# Minibinder swaps against a potential acrAB operon repressor

The target is a potential acrAB operon repressor from Rhizobiaceae.

Target sequence: MRPTKEQANQNRQRIIDTAGKLFREKGIHAVGVDDVMKGAGLTHGGFYGHFKSKGDLAAEALSHAMDESLRSEQDYPSLAALAETYLSKAHRDETENGCTVASLGPELARLPSGKRGVIASYIRKRIGQVEALQEKTGGKADRGKAIADLSSLVGALVMARAVDDEALSDEILAETIRIIGSNR

Starting binder sequence: MTQEELRKEVKREIKNFWKNEEKMNAKDVKKVIKKAKEMKKIADSDIKKRLNPFLFALYYRLEKKEKEEAA

Predicted structure:
Amino acid sequence: MRPTKEQANQNRQRIIDTAGKLFREKGIHAVGVDDVMKGAGLTHGGFYGHFKSKGDLAAEALSHAMDESLRSEQDYPSLAALAETYLSKAHRDETENGCTVASLGPELARLPSGKRGVIASYIRKRIGQVEALQEKTGGKADRGKAIADLSSLVGALVMARAVDDEALSDEILAETIRIIGSNR
Amino acid sequence: MTQEELRKEVKREIKNFWKNEEKMNAKDVKKVIKKAKEMKKIADSDIKKRLNPFLFALYYRLEKKEKEEAA
């Protein structure tokens, strides 16, 4: 029996939620359409009724995850507080949770060009978050500085997680926090 | 406790932390960490996503406060 419109929408959302979880756990590259459909409790044949490709699914699943991240973000008192939180040793050591951009960075660039608009939207909102924090501590918003700080936060986390030298890893975190925190 | 009630409590704890953190010593931060961990044990996925960055902030502050108190 064919699903109702309501059931088809529910199935579509289950696919999105399952994909988001699997992509964050294993990376987009390592997760096949069959893995997603099995995890959602649906037959493989239903996939192409909802999505044209894994890339389309990834874009939508990431949009959903990024929206959730923005809704759950703390209201930090300062840019220093944001940097201290984002570049904490606890966040570095959290291998299965934390920032989607830091975890999936290179794979995001592999999404179809027309489907990467969600990434641009998310990044714009994060730049705005940094600008708002600049103003909250008495400064004037500086978009160029906000972009540089955001880039440094993500880059520092990626590098600190990748190196197997604990002293270097700690130094990357500490120095990036110091520089971003001194700038407000 | 329902998940909706837990969500409200988590939001209140986060707000209280940032409002008071400059006055908190290491012992105070440890109490907040303990409470955050207990809430995380019963939290659904959405609430855990909010608690994780809060715990990141708490651990950073604990380390900082412990260094200051040891000096």

All structures and outcomes here are computed predictions, not laboratory measurements.

## W18L

Swapping Trp18 for leucine in the binder's first helix is predicted to impair binding severely. In the starting design, Trp18 hydrogen-bonds to target Gln74 and lies against Gln74, Tyr76, Pro77 and Ala81. The candidate cannot be placed reliably on the target, perhaps because leucine is too small to cover this patch. The starting design remains the template.

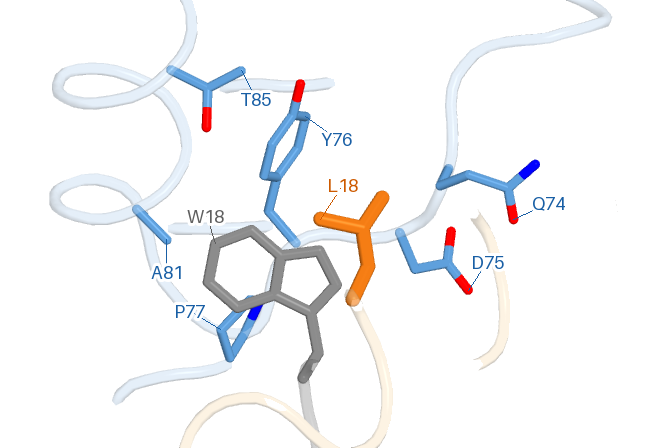
W18L near target Gln74, Tyr76, Pro77 and Ala81, with the old side chain gray, the new one orange and target residues blue. Here and below, any dashes link polar atoms that lie close in one sampled model; only those that persist from model to model count as bonds in the text.

## W18K

Lysine at the same position underperforms badly in silico. No dependable binding arrangement emerges, and a flexible, charged chain is probably a poor substitute for a broad ring against target Pro77 and Ala81. Trp18 stays.

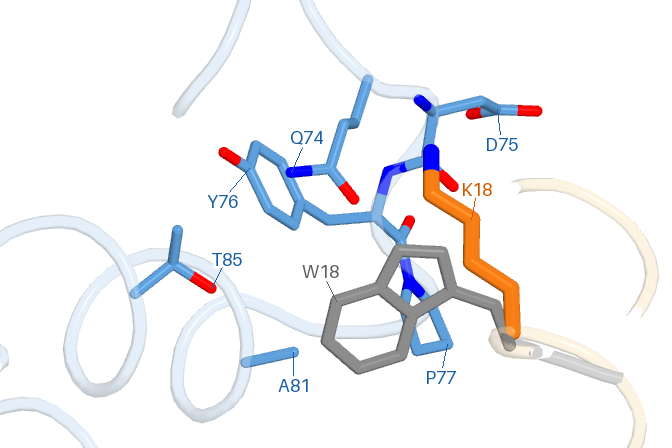
W18K laid onto the earlier design's pose, near target Gln74, Tyr76, Pro77 and Ala81.

## F54L

F54L, in the binder's third helix, is predicted to improve binding, and this candidate becomes the template. Both side chains only graze target Gln74, but neighboring binder Pro53 now rests against that glutamine. The benefit may therefore be indirect, arising from how the helix sits.

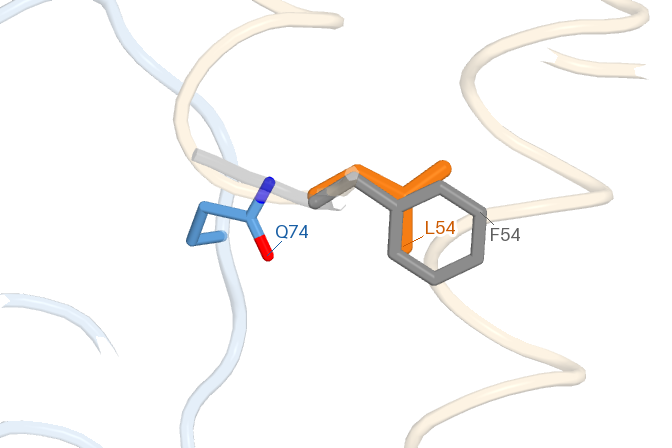
F54L beside target Gln74.

## R50H

Replacing Arg50 with histidine in the third helix leaves predicted binding about the same. The backbone hydrogen bond to target Gln74 survives, and His50 adds contact with target Ser72 to no evident benefit. The template keeps arginine.

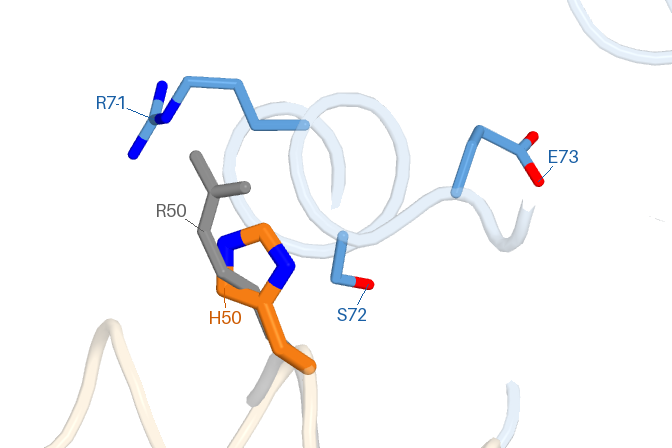
R50H with target Arg71, Ser72 and Glu73.

## F56M

The third-helix swap F56M is expected to hurt. Phe56 nestles against target Thr85, Ala90 and His91, whereas methionine reaches only the latter two. The reduced coverage may outweigh a backbone hydrogen bond gained between binder Pro53 and target Gln74. The swap is dropped.

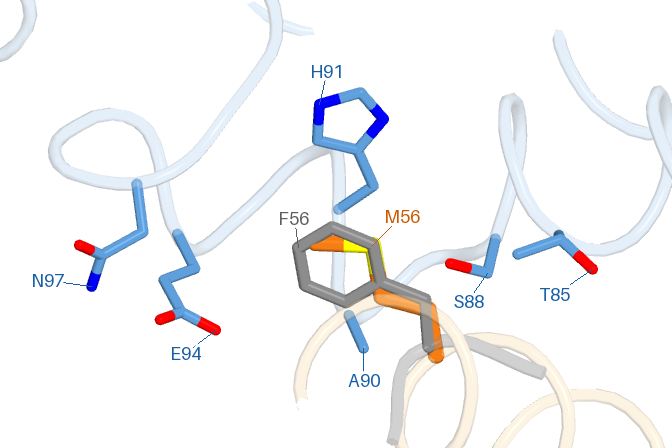
F56M facing target Thr85, Ala90 and His91.

## Y60K

With Y60K, one helical turn further along, the candidate greatly underperforms the template in silico and is set aside. Tyr60 lies against target Glu84 and Ile177, while the lysine version has no trustworthy placement. Lysine could in principle pair with the glutamate, so the result suggests that the ring's packing matters more here than complementary charge.

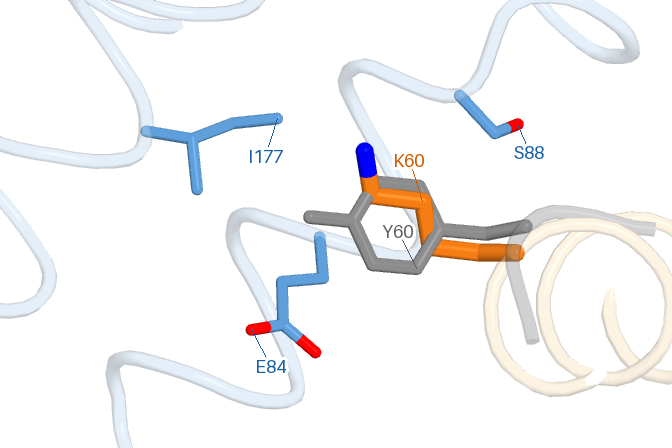
Y60K near target Glu84, Ser88 and Ile177.

## R50N and F56I

Together, R50N and F56I are predicted to impair binding sharply, and neither is kept. In the template, Arg50 makes a backbone hydrogen bond to target Gln74, and Phe56 covers target Thr85, Ala90 and His91. The candidate's placement is too uncertain to reveal new contacts, and the loss cannot be assigned to either swap alone.

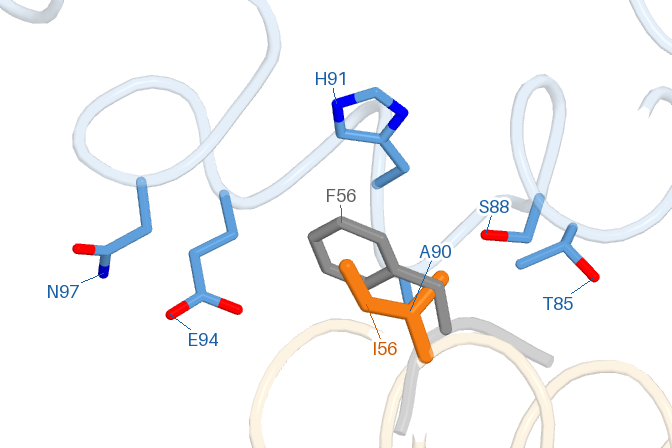
F56I with target Thr85, Ala90 and His91.

## L54I

Changing binder Leu54 to isoleucine is expected to hurt a great deal, so leucine stays. Either residue just brushes target Gln74. Binder Pro53 loses its packing against Gln74, while binder Lys49 moves away from the like-charged target Arg24. These small shifts hardly explain so large a drop, though isoleucine's branching near the backbone may suit this helix poorly.

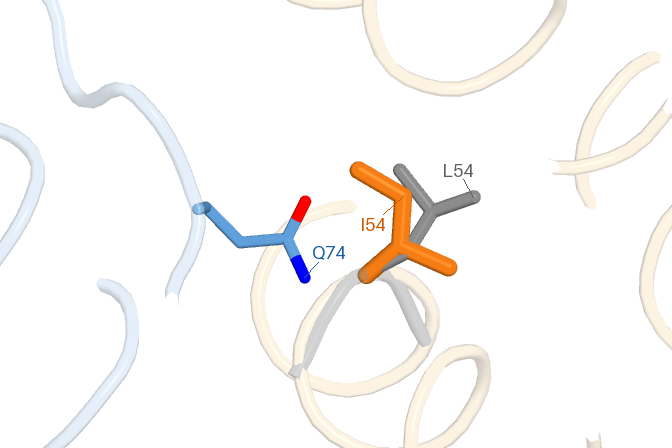
L54I beside target Gln74.

## P53N

The candidate carrying P53N in the third helix outperforms the template in silico and replaces it. Asn53 keeps proline's contact with target Gln74 and adds a backbone hydrogen bond to it, and binder Asn52 now meets target Asn97. Removing proline restores a backbone NH and frees the local geometry, which plausibly helps the helix settle against the target loop.

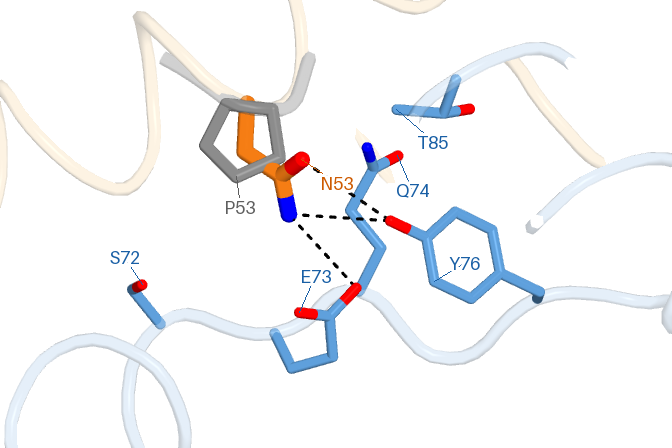
P53N among target Ser72, Glu73, Gln74 and Tyr76.

## L54Y

Tyrosine in place of binder Leu54 makes little difference to predicted binding and is not adopted. It too only skims target Gln74. Binder Asn53 gains a hydrogen bond to Gln74, and binder Lys49 leaves the vicinity of target Arg24, but binder Trp18 and Asn52 lose contact with target Tyr76 and Asn97, respectively. The gains and losses may cancel.

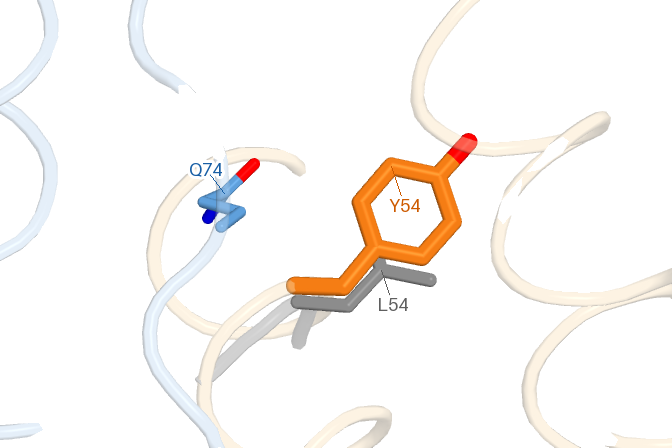
L54Y next to target Gln74.

## W18L with Asn53 and Leu54 in place

On the current template, W18L is predicted to impair binding drastically. Trp18 here hydrogen-bonds to target Gln74 and covers Tyr76, Pro77 and Ala81, and leucine again leaves no reliable model of the complex. The third-helix gains apparently cannot make up for losing tryptophan, which is retained.

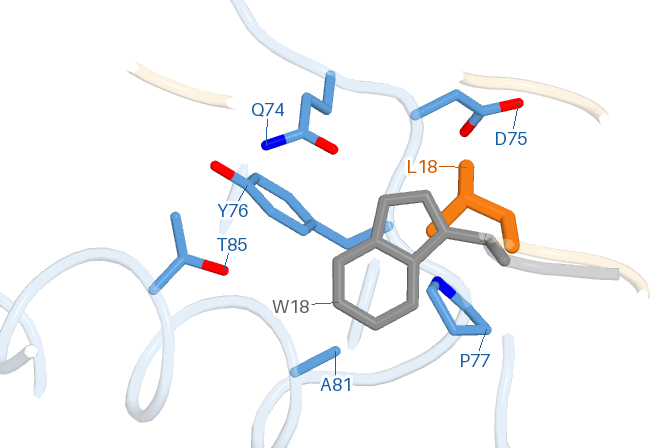
W18L laid onto the earlier design's pose, beside target Gln74, Tyr76, Pro77 and Ala81.

## F56K and R61F

Pairing F56K with R61F in the third helix is expected to help, and both swaps enter the template. Phe56 contacted target Thr85, Ala90, His91 and Glu94, of which Lys56 keeps only His91. Phe61 lies against target Glu84, replacing arginine's salt bridge to it.

Elsewhere, binder Asn53 gains contact with target Glu73, while target Gln74 loses its contact with binder Ile14 and its hydrogen bond with binder Trp18. One like-charge pairing disappears (binder Lys49, target Arg24) and another appears (binder Lys67, target Lys89). These mixed changes do not clearly explain the gain, and neither swap can be credited separately.

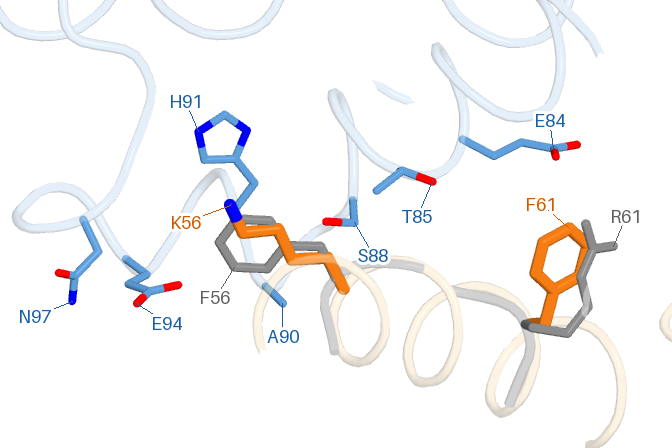
F56K and R61F with target Glu84, Thr85, Ala90, His91 and Glu94.

## N16S and K23S

Predicted binding is essentially unchanged by N16S and K23S in the first helix. Neither position makes lasting contact with the target before or after, which fits the neutral result. The template stays as it is.

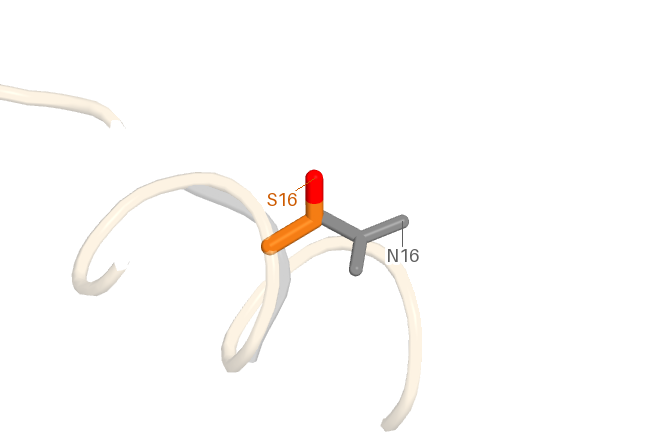
N16S, with no target residue close enough to draw.

## R50H with Asn53, Lys56 and Phe61 in place

On this template, R50H underperforms by a wide margin in silico and is discarded. Arg50 now hydrogen-bonds to the backbone of target Arg71 and leans on Ser72, and histidine keeps only the Ser72 contact. Binder Asn53 trades its contact with target Glu73 and hydrogen bond to Tyr76 for a hydrogen bond to Ser72, while binder Ile14 and Trp18 regain their links to target Gln74.

The same swap was neutral when the hydrogen bond at position 50 survived the change. Arginine seems to have since acquired a role that the shorter histidine cannot fill.

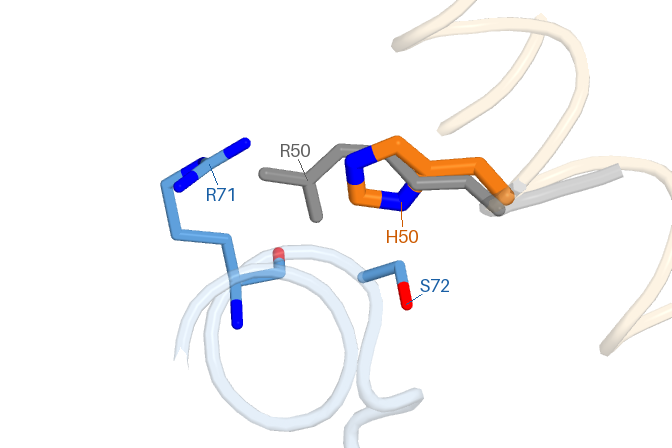
R50H near target Arg71 and Ser72.

## E9I and D46E

A candidate with E9I in the first helix and D46E in the third performs about as well as the template in silico and is not carried forward. Position 9 has no persistent target contact in either form. Asp46 forms a salt bridge with target Arg71, which Glu46 scarcely contacts, so that bridge may contribute little.

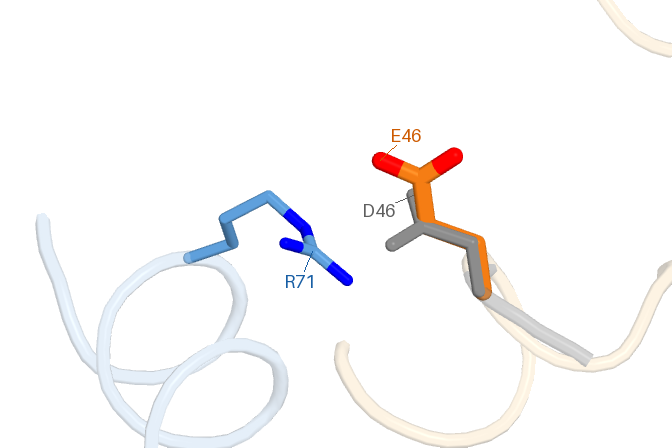
D46E beside target Arg71.

## W18F and K49Y

Combining W18F in the first helix with K49Y in the third is expected to hurt considerably. Phe18 keeps tryptophan's contacts with target Pro77 and Ala81 and adds Tyr76. Tyr49 gives up lysine's salt bridge with target Glu68, instead lying against Glu68, Ser69 and Ser72 and hydrogen-bonding to Ser69.

Binder Ile14 and Lys56 pick up target Gln74 and Ala90, respectively, but binder Asn53 loses its links to target Glu73 and Tyr76. The lost polar interactions or the smaller ring at position 18 could outweigh the added contacts, though the two swaps' effects cannot be separated. Neither is kept.

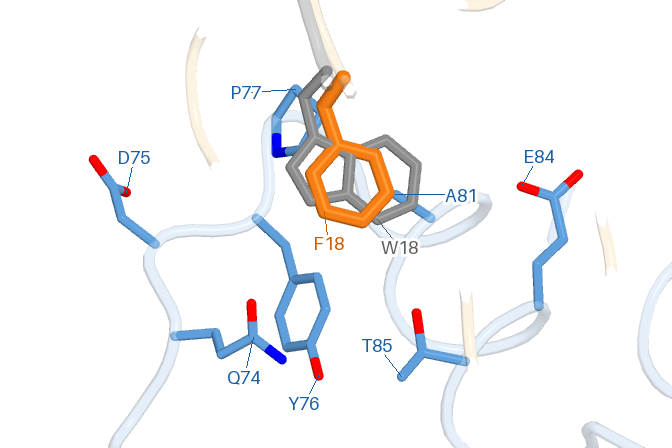
W18F near target Tyr76, Pro77 and Ala81.

## Final design: P53N, F54L, F56K and R61F

The best design overall carries these four swaps. It far outperforms the starting binder in silico, and its interface is predicted with confidence.

Final binder sequence: MTQEELRKEVKREIKNFWKNEEKMNAKDVKKVIKKAKEMKKIADSDIKKRLNNLLKALYYFLEKKEKEEAA

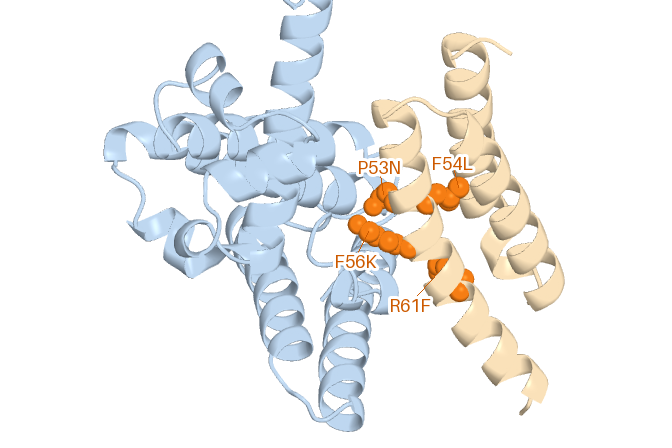
The whole final complex, with the target pale blue, the binder pale orange and side chains that differ from the start as orange spheres.

## What the predictions favor

The predictions favor two aromatic anchors on the binder: Trp18 against target Pro77 and Ala81, and Tyr60 against target Glu84 and Ile177. Polar side chains suit the target stretch from Glu68 to Tyr76, where binder Lys49 pairs with Glu68, binder Arg50 reaches the Arg71 backbone and binder Asn53 hydrogen-bonds to Tyr76.

Binder Lys56 and Phe61, against target His91 and Glu84, are supported only as a pair. Position 54 takes leucine or tyrosine, and positions 9, 16, 23 and 46 tolerate the swaps tried. Binder Ala57 rests on target Thr85 and binder Glu63 pairs with target Lys89, though neither position is varied.

The predictions argue against leucine or lysine at binder position 18, lysine at 60, isoleucine at 54, methionine in place of Phe56, and histidine at 50 once arginine engages the target backbone. They also disfavor R50N with F56I, and W18F with K49Y.